# Reading a Binder Interface, Swap by Swap

Target, DUF6884 domain-containing protein from Actinomycetes: MASPDLLLVTCVYEKADGPRAAKDLYVGPYFARLRRYVGRQAKPWFILSGEHGLVQPEEWMAPYDRALPDTPEWYQEAWGLWVTTRLRLLAGDLKGRVIEIHASRHYVAHVAPHLEEAGAVVEVPLADVPWDEHLNW

Starting binder, an 88-residue minibinder: MEKKLKEMSLKELKEYLEEKGESKSIEGWILYLLKILHDLGVKPPMTEILFEMIFMVKEGLEEGKEPEDIKKEVKEFLKEQGIKVKEE

Co-folded model of the target and the binder:
């Protein structure tokens, strides 16, 4: 499997008290494992936030309650475009880039089409793994 | 030698979007808006207010406004929403 050029990781529901860097905002074993995994990759990585779209790990954020599946359809459609466009601003041209995503099917479904339209190669390593088995990877 | 998008001036980004054929698309207007927000030091905004700012960018570009005038309008809108901006 080819090495990714960058990684996108999901937010999780449980958040720490009070504002902090985005990488430190999300709590629980799933996010902790994702964070360790991306650290070993030594590649740029970003967080998918239902409230803020694409977020850099060092960005200062307050806790929030917006989950993408709980938003209107028009919001979800716009969200994917917003995320992809911010990624293009921050990381440059996406054409031919390998982007590895670790997120639920719902988040992937709303961002991957936009990334592919921009010419990226999207990899979802755990796409065929049931959610309750993700912690075993 | 391709310059990174976040390092472009707004004038350079406008020319880039024209060259790419994106100057009249929602993606192009979003990219332009995101560059403005980046330059203003704005943290990722709440997405509810995005469409108003996208509309400001769309209208400004279509009317031939100078990039700094469009940026000023977005800046004033953000201030009205209570959002802190960089005062350069």
């Amino acid at each position: 499997m080819a090495s990714p050029d960058l990684l996108l990781v999901t937010c999780v529901y449980e958040k720490a008290d009070g504002p902090r860097a985005a990488k430190d905002l999300y709590v629980g074993p799933y996010f902790a494992r994702l964070r360790r995994y991306v650290g070993r990759q030594a590649k740029p990585w970003f967080i998918l936030s239902g409230e803020h779209g694409l977020v850099q790990p060092e960005e200062w954020m307050a806790p929030y309650d917006r989950a993408l599946p709980d938003t209107p359809e028009w919001y979800q459609e716009a969200w994917g475009l917003w995320v992809t466009t911010r990624l293009r601003l921050l990381a440059g041209d996406l054409k031919g880039r390998v982007i590895e995503i670790h997120a639920s099917r719902h988040y992937v479904a709303h961002v991957a089409p936009h990334l592919e339209e921009a010419g990226a190669v999207v990899e979802v390593p755990l796409a065929d793994v049931p959610w309750d088995e993700h912690l075993n990877w | 030698m391709e310059k990174k998008l976040k390092e472009m001036s707004l004038k350079e980004l406008k020319e880039y979007l024209e060259e790419k054929g994106e100057s009249k698309s929602i993606e192009g207007w979003i990219l332009y808006l995101l560059k403005i927000l980046h330059d203003l030091g704005v943290k990722p905004p709440m997405t509810e207010i995005l469409f108003e700012m996208i509309f400001m960018v769309k209208e400004g570009l279509e009317e031939g406004k100078e990039p700094e005038d469009i940026k000023k309008e977005v800046k004033e809108f953000l201030k009205e929403q209570g959002i802190k901006v960089k005062e350069e």

The site on the target combines helices and loops. Its helices offer a greasy, aromatic surface (W74, Y75, L81, W82, L89, L90) edged with positive charge (R86, R88). Its loops add H52, W60 and M61, the acids E51, E59 and D93, and the positive R66.

The binder has three helices. Helix 2 lies across the middle of the site: its I30, L31, L33 and L34 pack around W82, T85, R86 and L89. The N-terminal loop reaches R88, L89 and D93, the loop after helix 2 reaches W60, and helix 3 touches W74 and W82.

Every structure here is a computed model, and whether a swap helps or hurts binding is likewise a computational prediction that no measurement has confirmed. Each trial changes the baseline, the best design so far.

## Helix 2 and the loops on either side

The first trial makes two swaps, E to T at position 2 and L to F at position 34. In the N-terminal loop, E2 sits near the target's D93, negative beside negative. On helix 2, L34 packs on W82, T85 and R86. If both swaps were made, would you call the result a stronger or weaker binder?

Stronger, by prediction, and the pair joins the baseline. T2 now packs on G92 and D93, while F34 keeps all three of L34's partners. Removing the charge clash may help, as may a broad ring against W82; the trial cannot separate them.

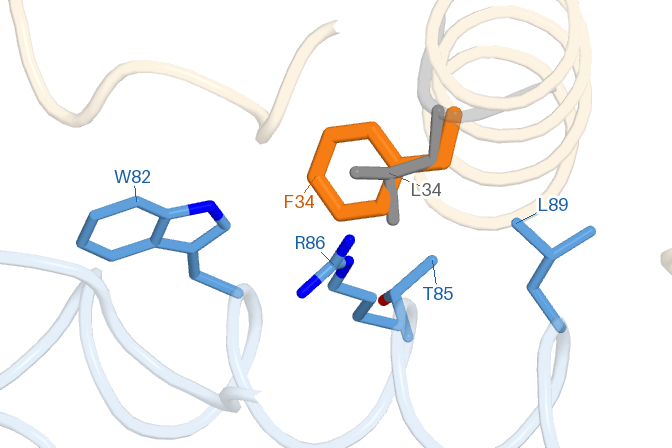
L to F at position 34, with the old side chain in gray, the new one in orange and the target's W82, T85, R86 and L89 in blue. Each close-up shows one of several predicted models, with close polar atoms joined by dashes; only those that persist from model to model count as bonds in the text.

F34 now packs on W82, T85 and R86, and P44, in the loop after helix 2, packs on R86. Can the variant with F to H at position 34 and P to K at position 44 out-bind the baseline?

No, it is predicted to fall far short, and the baseline stands. The model gives no pose reliable enough to read contacts from. A plausible reason is charge: K44 would put a positive group where P44 met the positive R86.

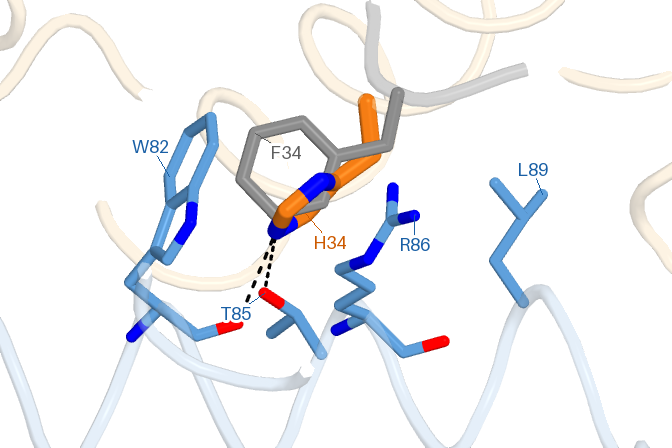
F to H at position 34, near the target's W82, T85, R86 and L89.

L5 packs on R88 and L89 and shares a backbone-to-backbone H-bond with L89. K43 packs on H52 and E59, and its side chain H-bonds to the backbone of W60. Could you give a verdict on L to E at position 5 with K to Q at position 43: a help, a hindrance, or neither?

A hindrance, and a large one, according to the prediction; the baseline is kept. Again no trustworthy pose emerges. An acid at position 5 probably suits greasy L89 poorly.

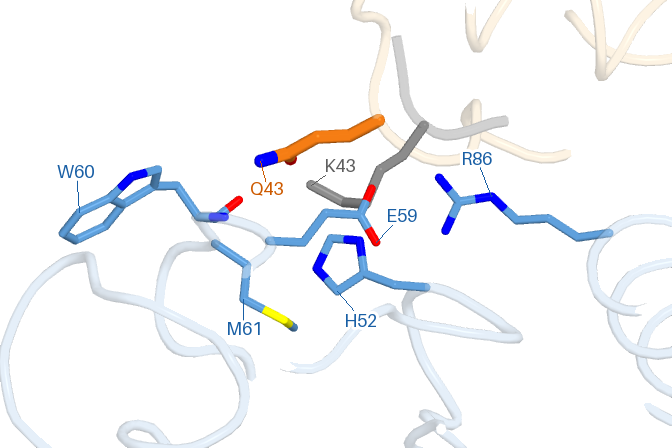
K to Q at position 43, laid onto the earlier design's pose, near the target's H52, E59, W60, M61 and R86.

T2 packs on G92 and D93, and P44 on R86. Does changing T to K at position 2 and P to Y at position 44 do anything to binding?

Yes, it is predicted to weaken it greatly, so neither swap is kept. K2 has no lasting contact, despite the acid D93 nearby, and Y44 packs on W82 instead of R86. The lost contacts fit the result, though they hardly explain its size.

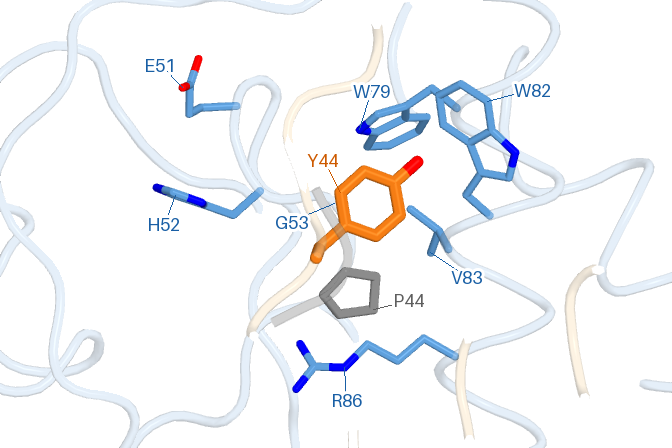
P to Y at position 44, near the target's E51, H52, G53, W79, W82, V83 and R86.

M46, in the same loop as P44, packs on Y75, W79 and W82, while F34 covers W82, T85 and R86. Is there any binding penalty from F to M at position 34 plus M to F at position 46?

Yes, a heavy predicted penalty, and the baseline stays put. M34 holds only T85 and F46 only W82. P44 moves from R86 to H52, and K43 loses its H-bond to W60. The likely trouble is that two large side chains each give up partners at once.

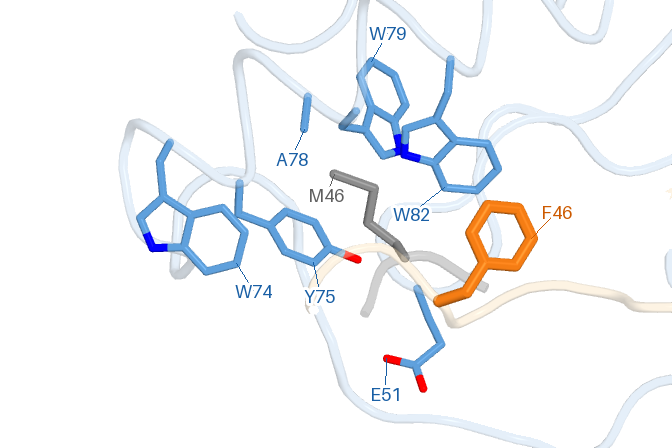
M to F at position 46, near the target's E51, W74, Y75, A78, W79 and W82.

## Around position 34

F34 still packs on W82, T85 and R86, and K43 on H52 and E59, with its side-chain H-bond to the backbone of W60. Does pairing F to M at position 34 with K to R at position 43 reduce the binder's affinity for the target?

Yes, the prediction is a plain reduction, and the baseline is unchanged. Yet R43 keeps K43's contacts and adds a salt bridge with E59 and an H-bond to H52, and M34 keeps all its partners. Perhaps methionine, lacking a ring, makes a poorer match for W82.

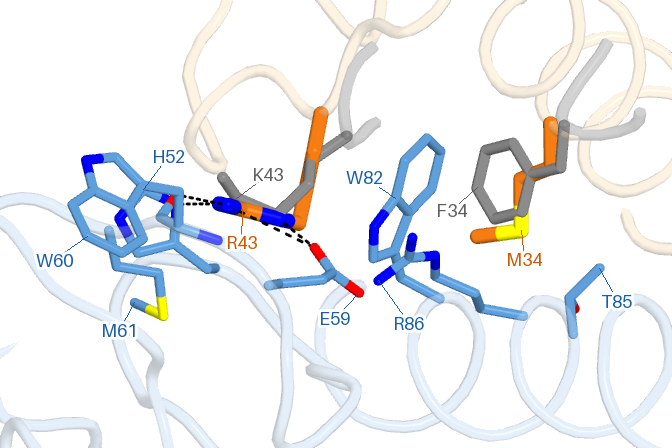
K to R at position 43 and F to M at position 34, near the target's H52, E59, W60, M61, W82, T85 and R86.

T2 touches G92 and D93; F34 has its usual three partners. If T became V at position 2 and F became M at position 34, would you call the result a stronger or weaker binder?

Weaker, on the model's ranking, and the swaps are dropped. V2 makes no steady contact, and M34 holds W82 and R86 but not T85. Here too, the missing ring is a reasonable suspect.

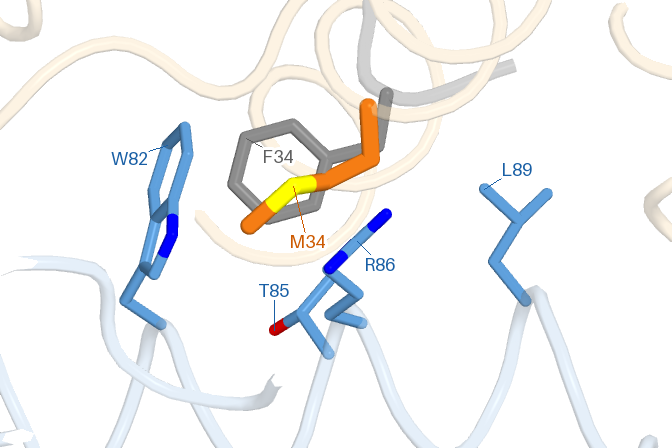
F to M at position 34, near the target's W82, T85, R86 and L89.

On helix 2, K35 packs on L89 beside F34's cluster of W82, T85 and R86. Can a variant with F to L at position 34 and K to R at position 35 out-bind the baseline?

No, it is predicted to fall short, and the baseline remains. Both new residues keep their predecessors' partners, but H38 loses L89 and K43 loses its H-bond to W60. Leucine, like methionine, offers W82 no aromatic face, which may matter.

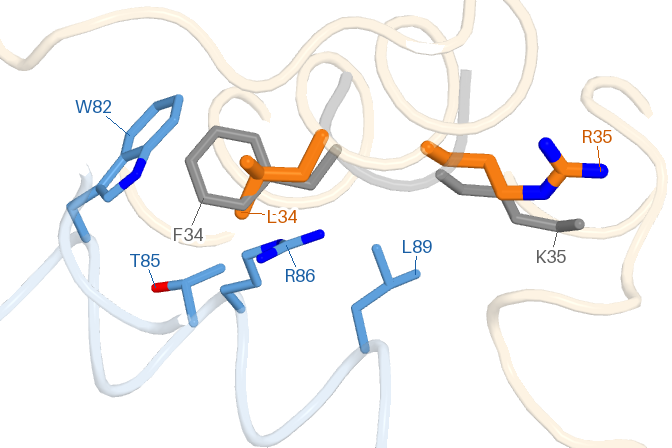
F to L at position 34 and K to R at position 35, near the target's W82, T85, R86 and L89.

E27, early in helix 2, only grazes L81 and T85, while P44 packs on R86. What is your verdict on E to L at position 27 together with P to G at position 44: help, hindrance, or neither?

A hindrance, with a large predicted loss; the baseline holds. No dependable pose is available. Glycine has no side chain to cover R86 and leaves the loop more flexible, a possible cause.

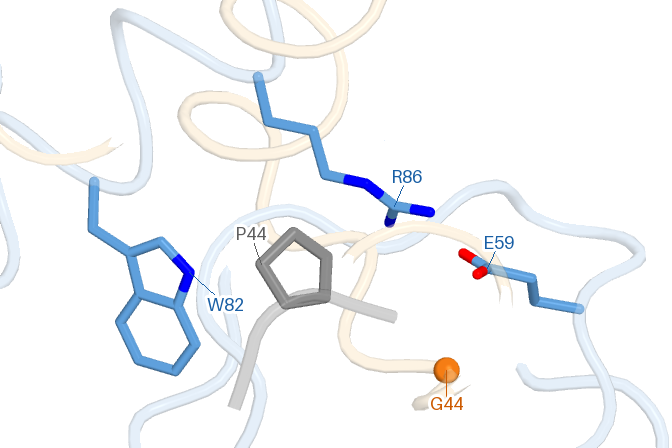
P to G at position 44, laid onto the earlier design's pose, near the target's E59, W82 and R86.

## The N-terminal loop and the loop after helix 2

L5 packs on R88 and L89 and has its backbone H-bond with L89. G60, on helix 3, has no steady target contact. Does L to P at position 5 with G to A at position 60 do anything to binding?

Yes, it is predicted to strengthen it greatly, and both swaps enter the baseline. P5 still packs on R88 and L89 but loses the backbone bond, while A60 remains out of contact. Elsewhere, K4 gains G92, and K43 trades its W60 bond for a salt bridge with E59. Both new residues are less flexible than glycine or leucine in their backbones, so a steadier binder is one possible reason.

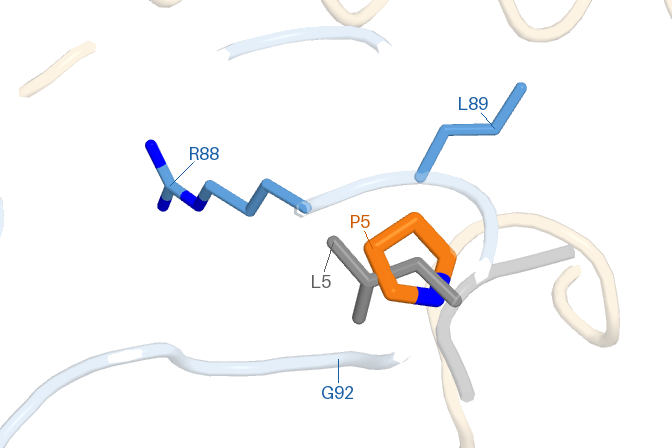
L to P at position 5, near the target's R88, L89 and G92.

K43 now forms a salt bridge with E59, and I49, in the loop before helix 3, has no steady target contact. Is there any binding penalty from K to L at position 43 with I to G at position 49?

None, and no bonus either: the prediction is about level, so the baseline is not replaced. L43 packs on H52, G49 touches nothing, and M46 loses G53. The new packing may roughly offset the lost charge pair.

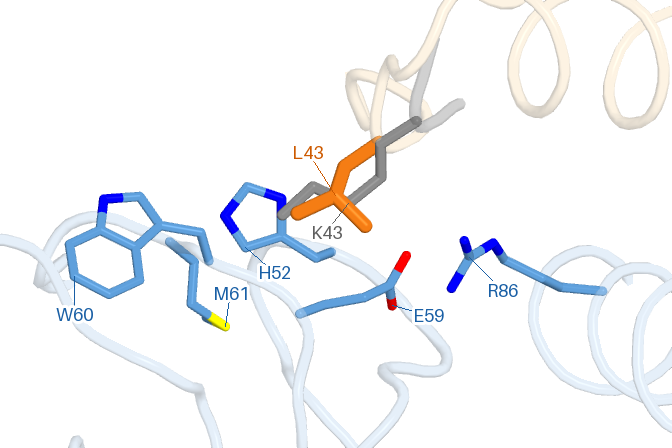
K to L at position 43, near the target's H52, E59, W60, M61 and R86.

P45 has no steady contact, but its neighbor M46 packs on H52, G53, Y75, W79 and W82, and its backbone H-bonds to R66. Does P to K at position 45 plus M to L at position 46 reduce the binder's affinity for the target?

Yes, by a wide predicted margin, and the baseline survives. With no credible pose, there are no contacts to explain why.

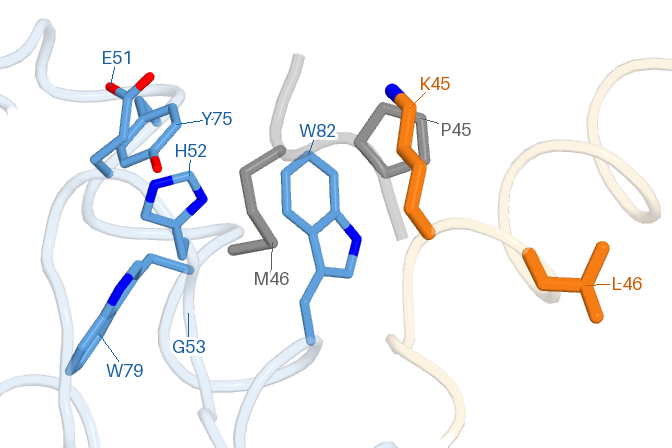
M to L at position 46 and P to K at position 45, laid onto the earlier design's pose, near the target's E51, H52, G53, Y75, W79 and W82.

The baseline still has K43 bridged to E59 and M46 with its many partners. If K became L at position 43 and M became L at position 46, would the result be a stronger or weaker binder?

Stronger, the prediction says, and the pair is carried forward. L43 packs on H52 and E59. L46 has no steady contact, but P45 now packs on H52 and W82, and P44's backbone H-bonds to H52. These gains beside L46 may repay what M46 gave up.

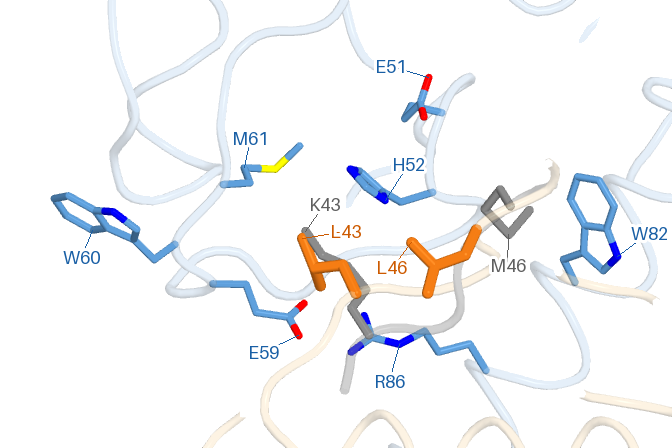
K to L at position 43 and M to L at position 46, near the target's E51, H52, E59, W60, M61, W82 and R86.

## Helix edges and loop contacts

K20, on helix 1, makes a salt bridge with D93, and L50, on helix 3, packs on W82. Can the variant with K to V at position 20 and L to R at position 50 out-bind the baseline?

No, it is predicted to be weaker, and the baseline stays. V20 touches nothing steadily, although R50 still packs on W82. T47 also loses R66 and W82. Valine has no charge to pair with D93, a likely part of the cost.

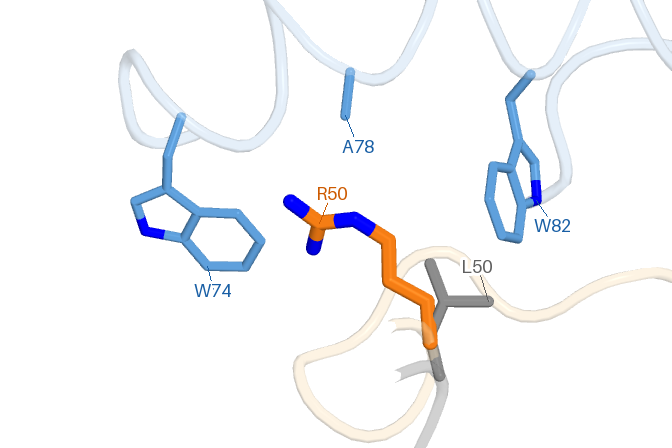
L to R at position 50, near the target's W74, A78 and W82.

K6 packs on L89 and L90 and shares a backbone-to-backbone H-bond with L89; P45 packs on H52 and W82. What is your verdict on K to W at position 6 and P to R at position 45: help, hindrance, or neither?

A hindrance, and a severe one by prediction, so the baseline is retained. W6 keeps K6's contacts and adds a side-chain H-bond to the backbone of L90. R45 gains a salt bridge with E51 but leaves W82, and T47 loses its contacts. Losing the proline's packing on W82 may contribute.

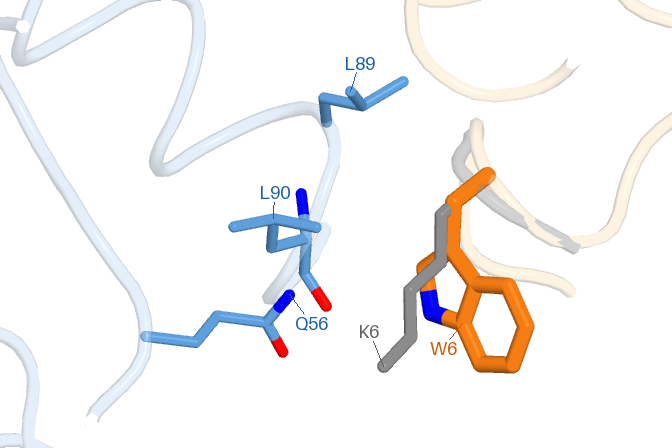
K to W at position 6, near the target's Q56, L89 and L90.

I30, on helix 2, packs on L81 and T85. T47, in the loop, H-bonds to R66 and packs on Y75 and W82. Does I to P at position 30 with T to R at position 47 do anything to binding?

Yes, it is predicted to weaken it greatly; the baseline is untouched. P30 packs on W82 instead, and R47 bridges to E51 but sits near the like-charged R66. Proline commonly disrupts a helix, which could well be the problem.

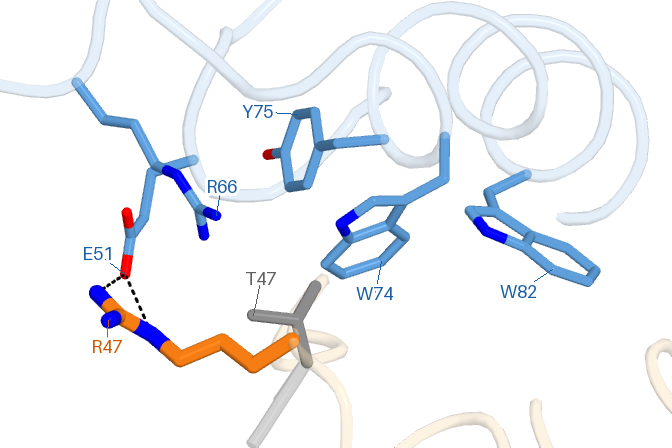
T to R at position 47, near the target's E51, R66, W74, Y75 and W82.

## Helix 2 against R88 and L89

K35 and H38 both pack on L89. Is there any binding penalty from K to I at position 35 with H to R at position 38?

Yes, a large predicted one, and neither swap is adopted. I35 keeps L89, but R38 has no steady contact, and P5 loses R88. Arginine's charge may suit greasy L89 poorly at this position.

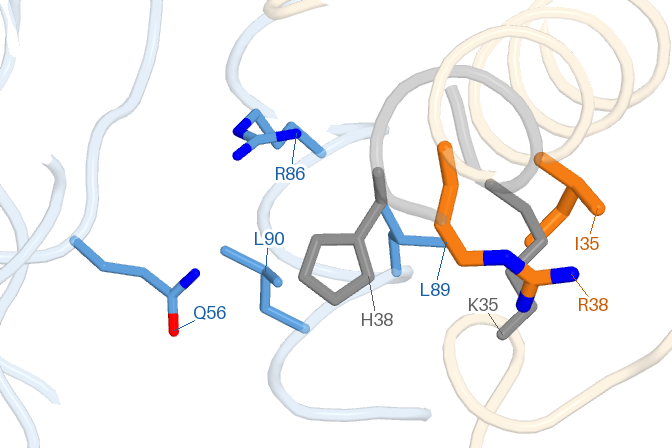
H to R at position 38 and K to I at position 35, near the target's Q56, R86, L89 and L90.

L31 packs on T85 and L89; P44 packs on R86, with its backbone H-bonded to H52. Does L to F at position 31 with P to I at position 44 reduce the binder's affinity for the target?

Yes, the model predicts a steep drop, and the baseline stands. F31 keeps both partners and adds R88, but I44 loses all steady contact, and H38 loses L89. The loss at position 44 is a plausible cause.

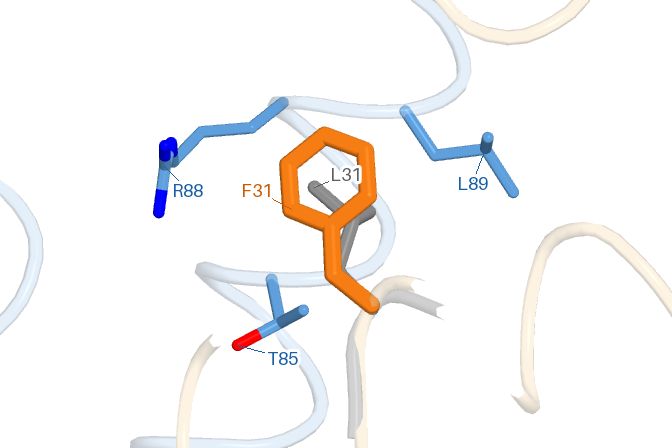
L to F at position 31, near the target's T85, R88 and L89.

Y16, on helix 1, just brushes R88, while L31 packs on T85 and L89. If Y became F at position 16 and L became A at position 31, would you call the result a stronger or weaker binder?

Much weaker, by prediction, and the baseline is kept. F16 has no steady contact, and A31 merely grazes T85. Alanine is probably too small to fill leucine's place against L89.

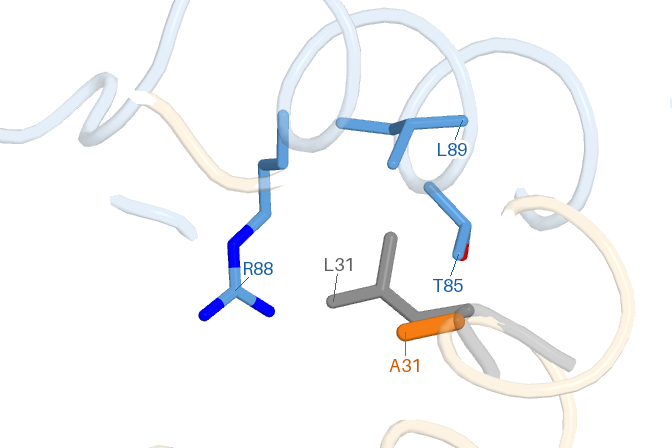
L to A at position 31, near the target's T85, R88 and L89.

The overall best is therefore the baseline reached with L43 and L46. It carries T2, P5, F34, L43, L46 and A60, and is predicted to bind far better than the start.

Final binder: MTKKPKEMSLKELKEYLEEKGESKSIEGWILYLFKILHDLGVLPPLTEILFEMIFMVKEALEEGKEPEDIKKEVKEFLKEQGIKVKEE

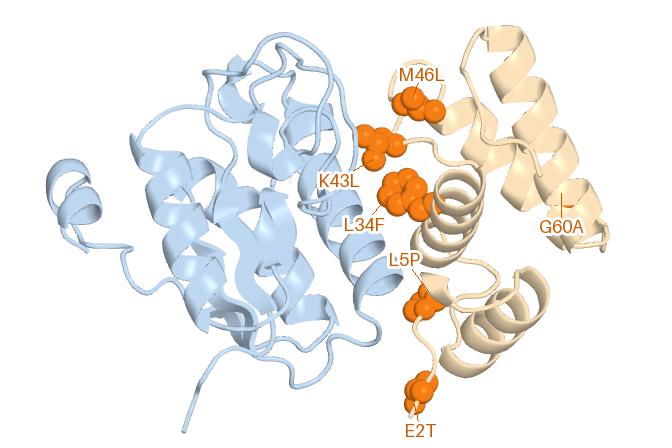
The whole final complex, with the target in pale blue, the binder in pale orange and the side chains that differ from the start as orange spheres.

## What this target wants from a binder

The predictions favor a greasy helix 2 laid across W82, T85 and L89. Position 34 carries its center, and F is favored there over the L, M and H tried, though always alongside another swap. Position 31 seems to want leucine: both A and F came in pairs that fell far behind. Position 30 packs on L81 and T85, and proline looks unwise within that helix. K35 and H38 both cover L89, and the swaps tried there did not help.

In the loop after helix 2, P44 is best left alone: K, Y, G and I all appeared in pairs predicted to be far worse. P45 packs on H52 and W82 in the final model, and K and R fared badly there, again in company. Leucine is acceptable at 43, and at 46 it succeeds only alongside L43, so its value depends on its surroundings. T47 meets R66, Y75 and W82, where another positive charge is a risk.

In the N-terminal loop, proline at 5 is favored and glutamate is not, though A60 may share the credit. Near D93, avoid negative charge; K20 pairs with it, while the gain at position 2 remains tied to F34. Finally, more contacts do not guarantee a better prediction: R43 and W6 both added some in pairs that lost.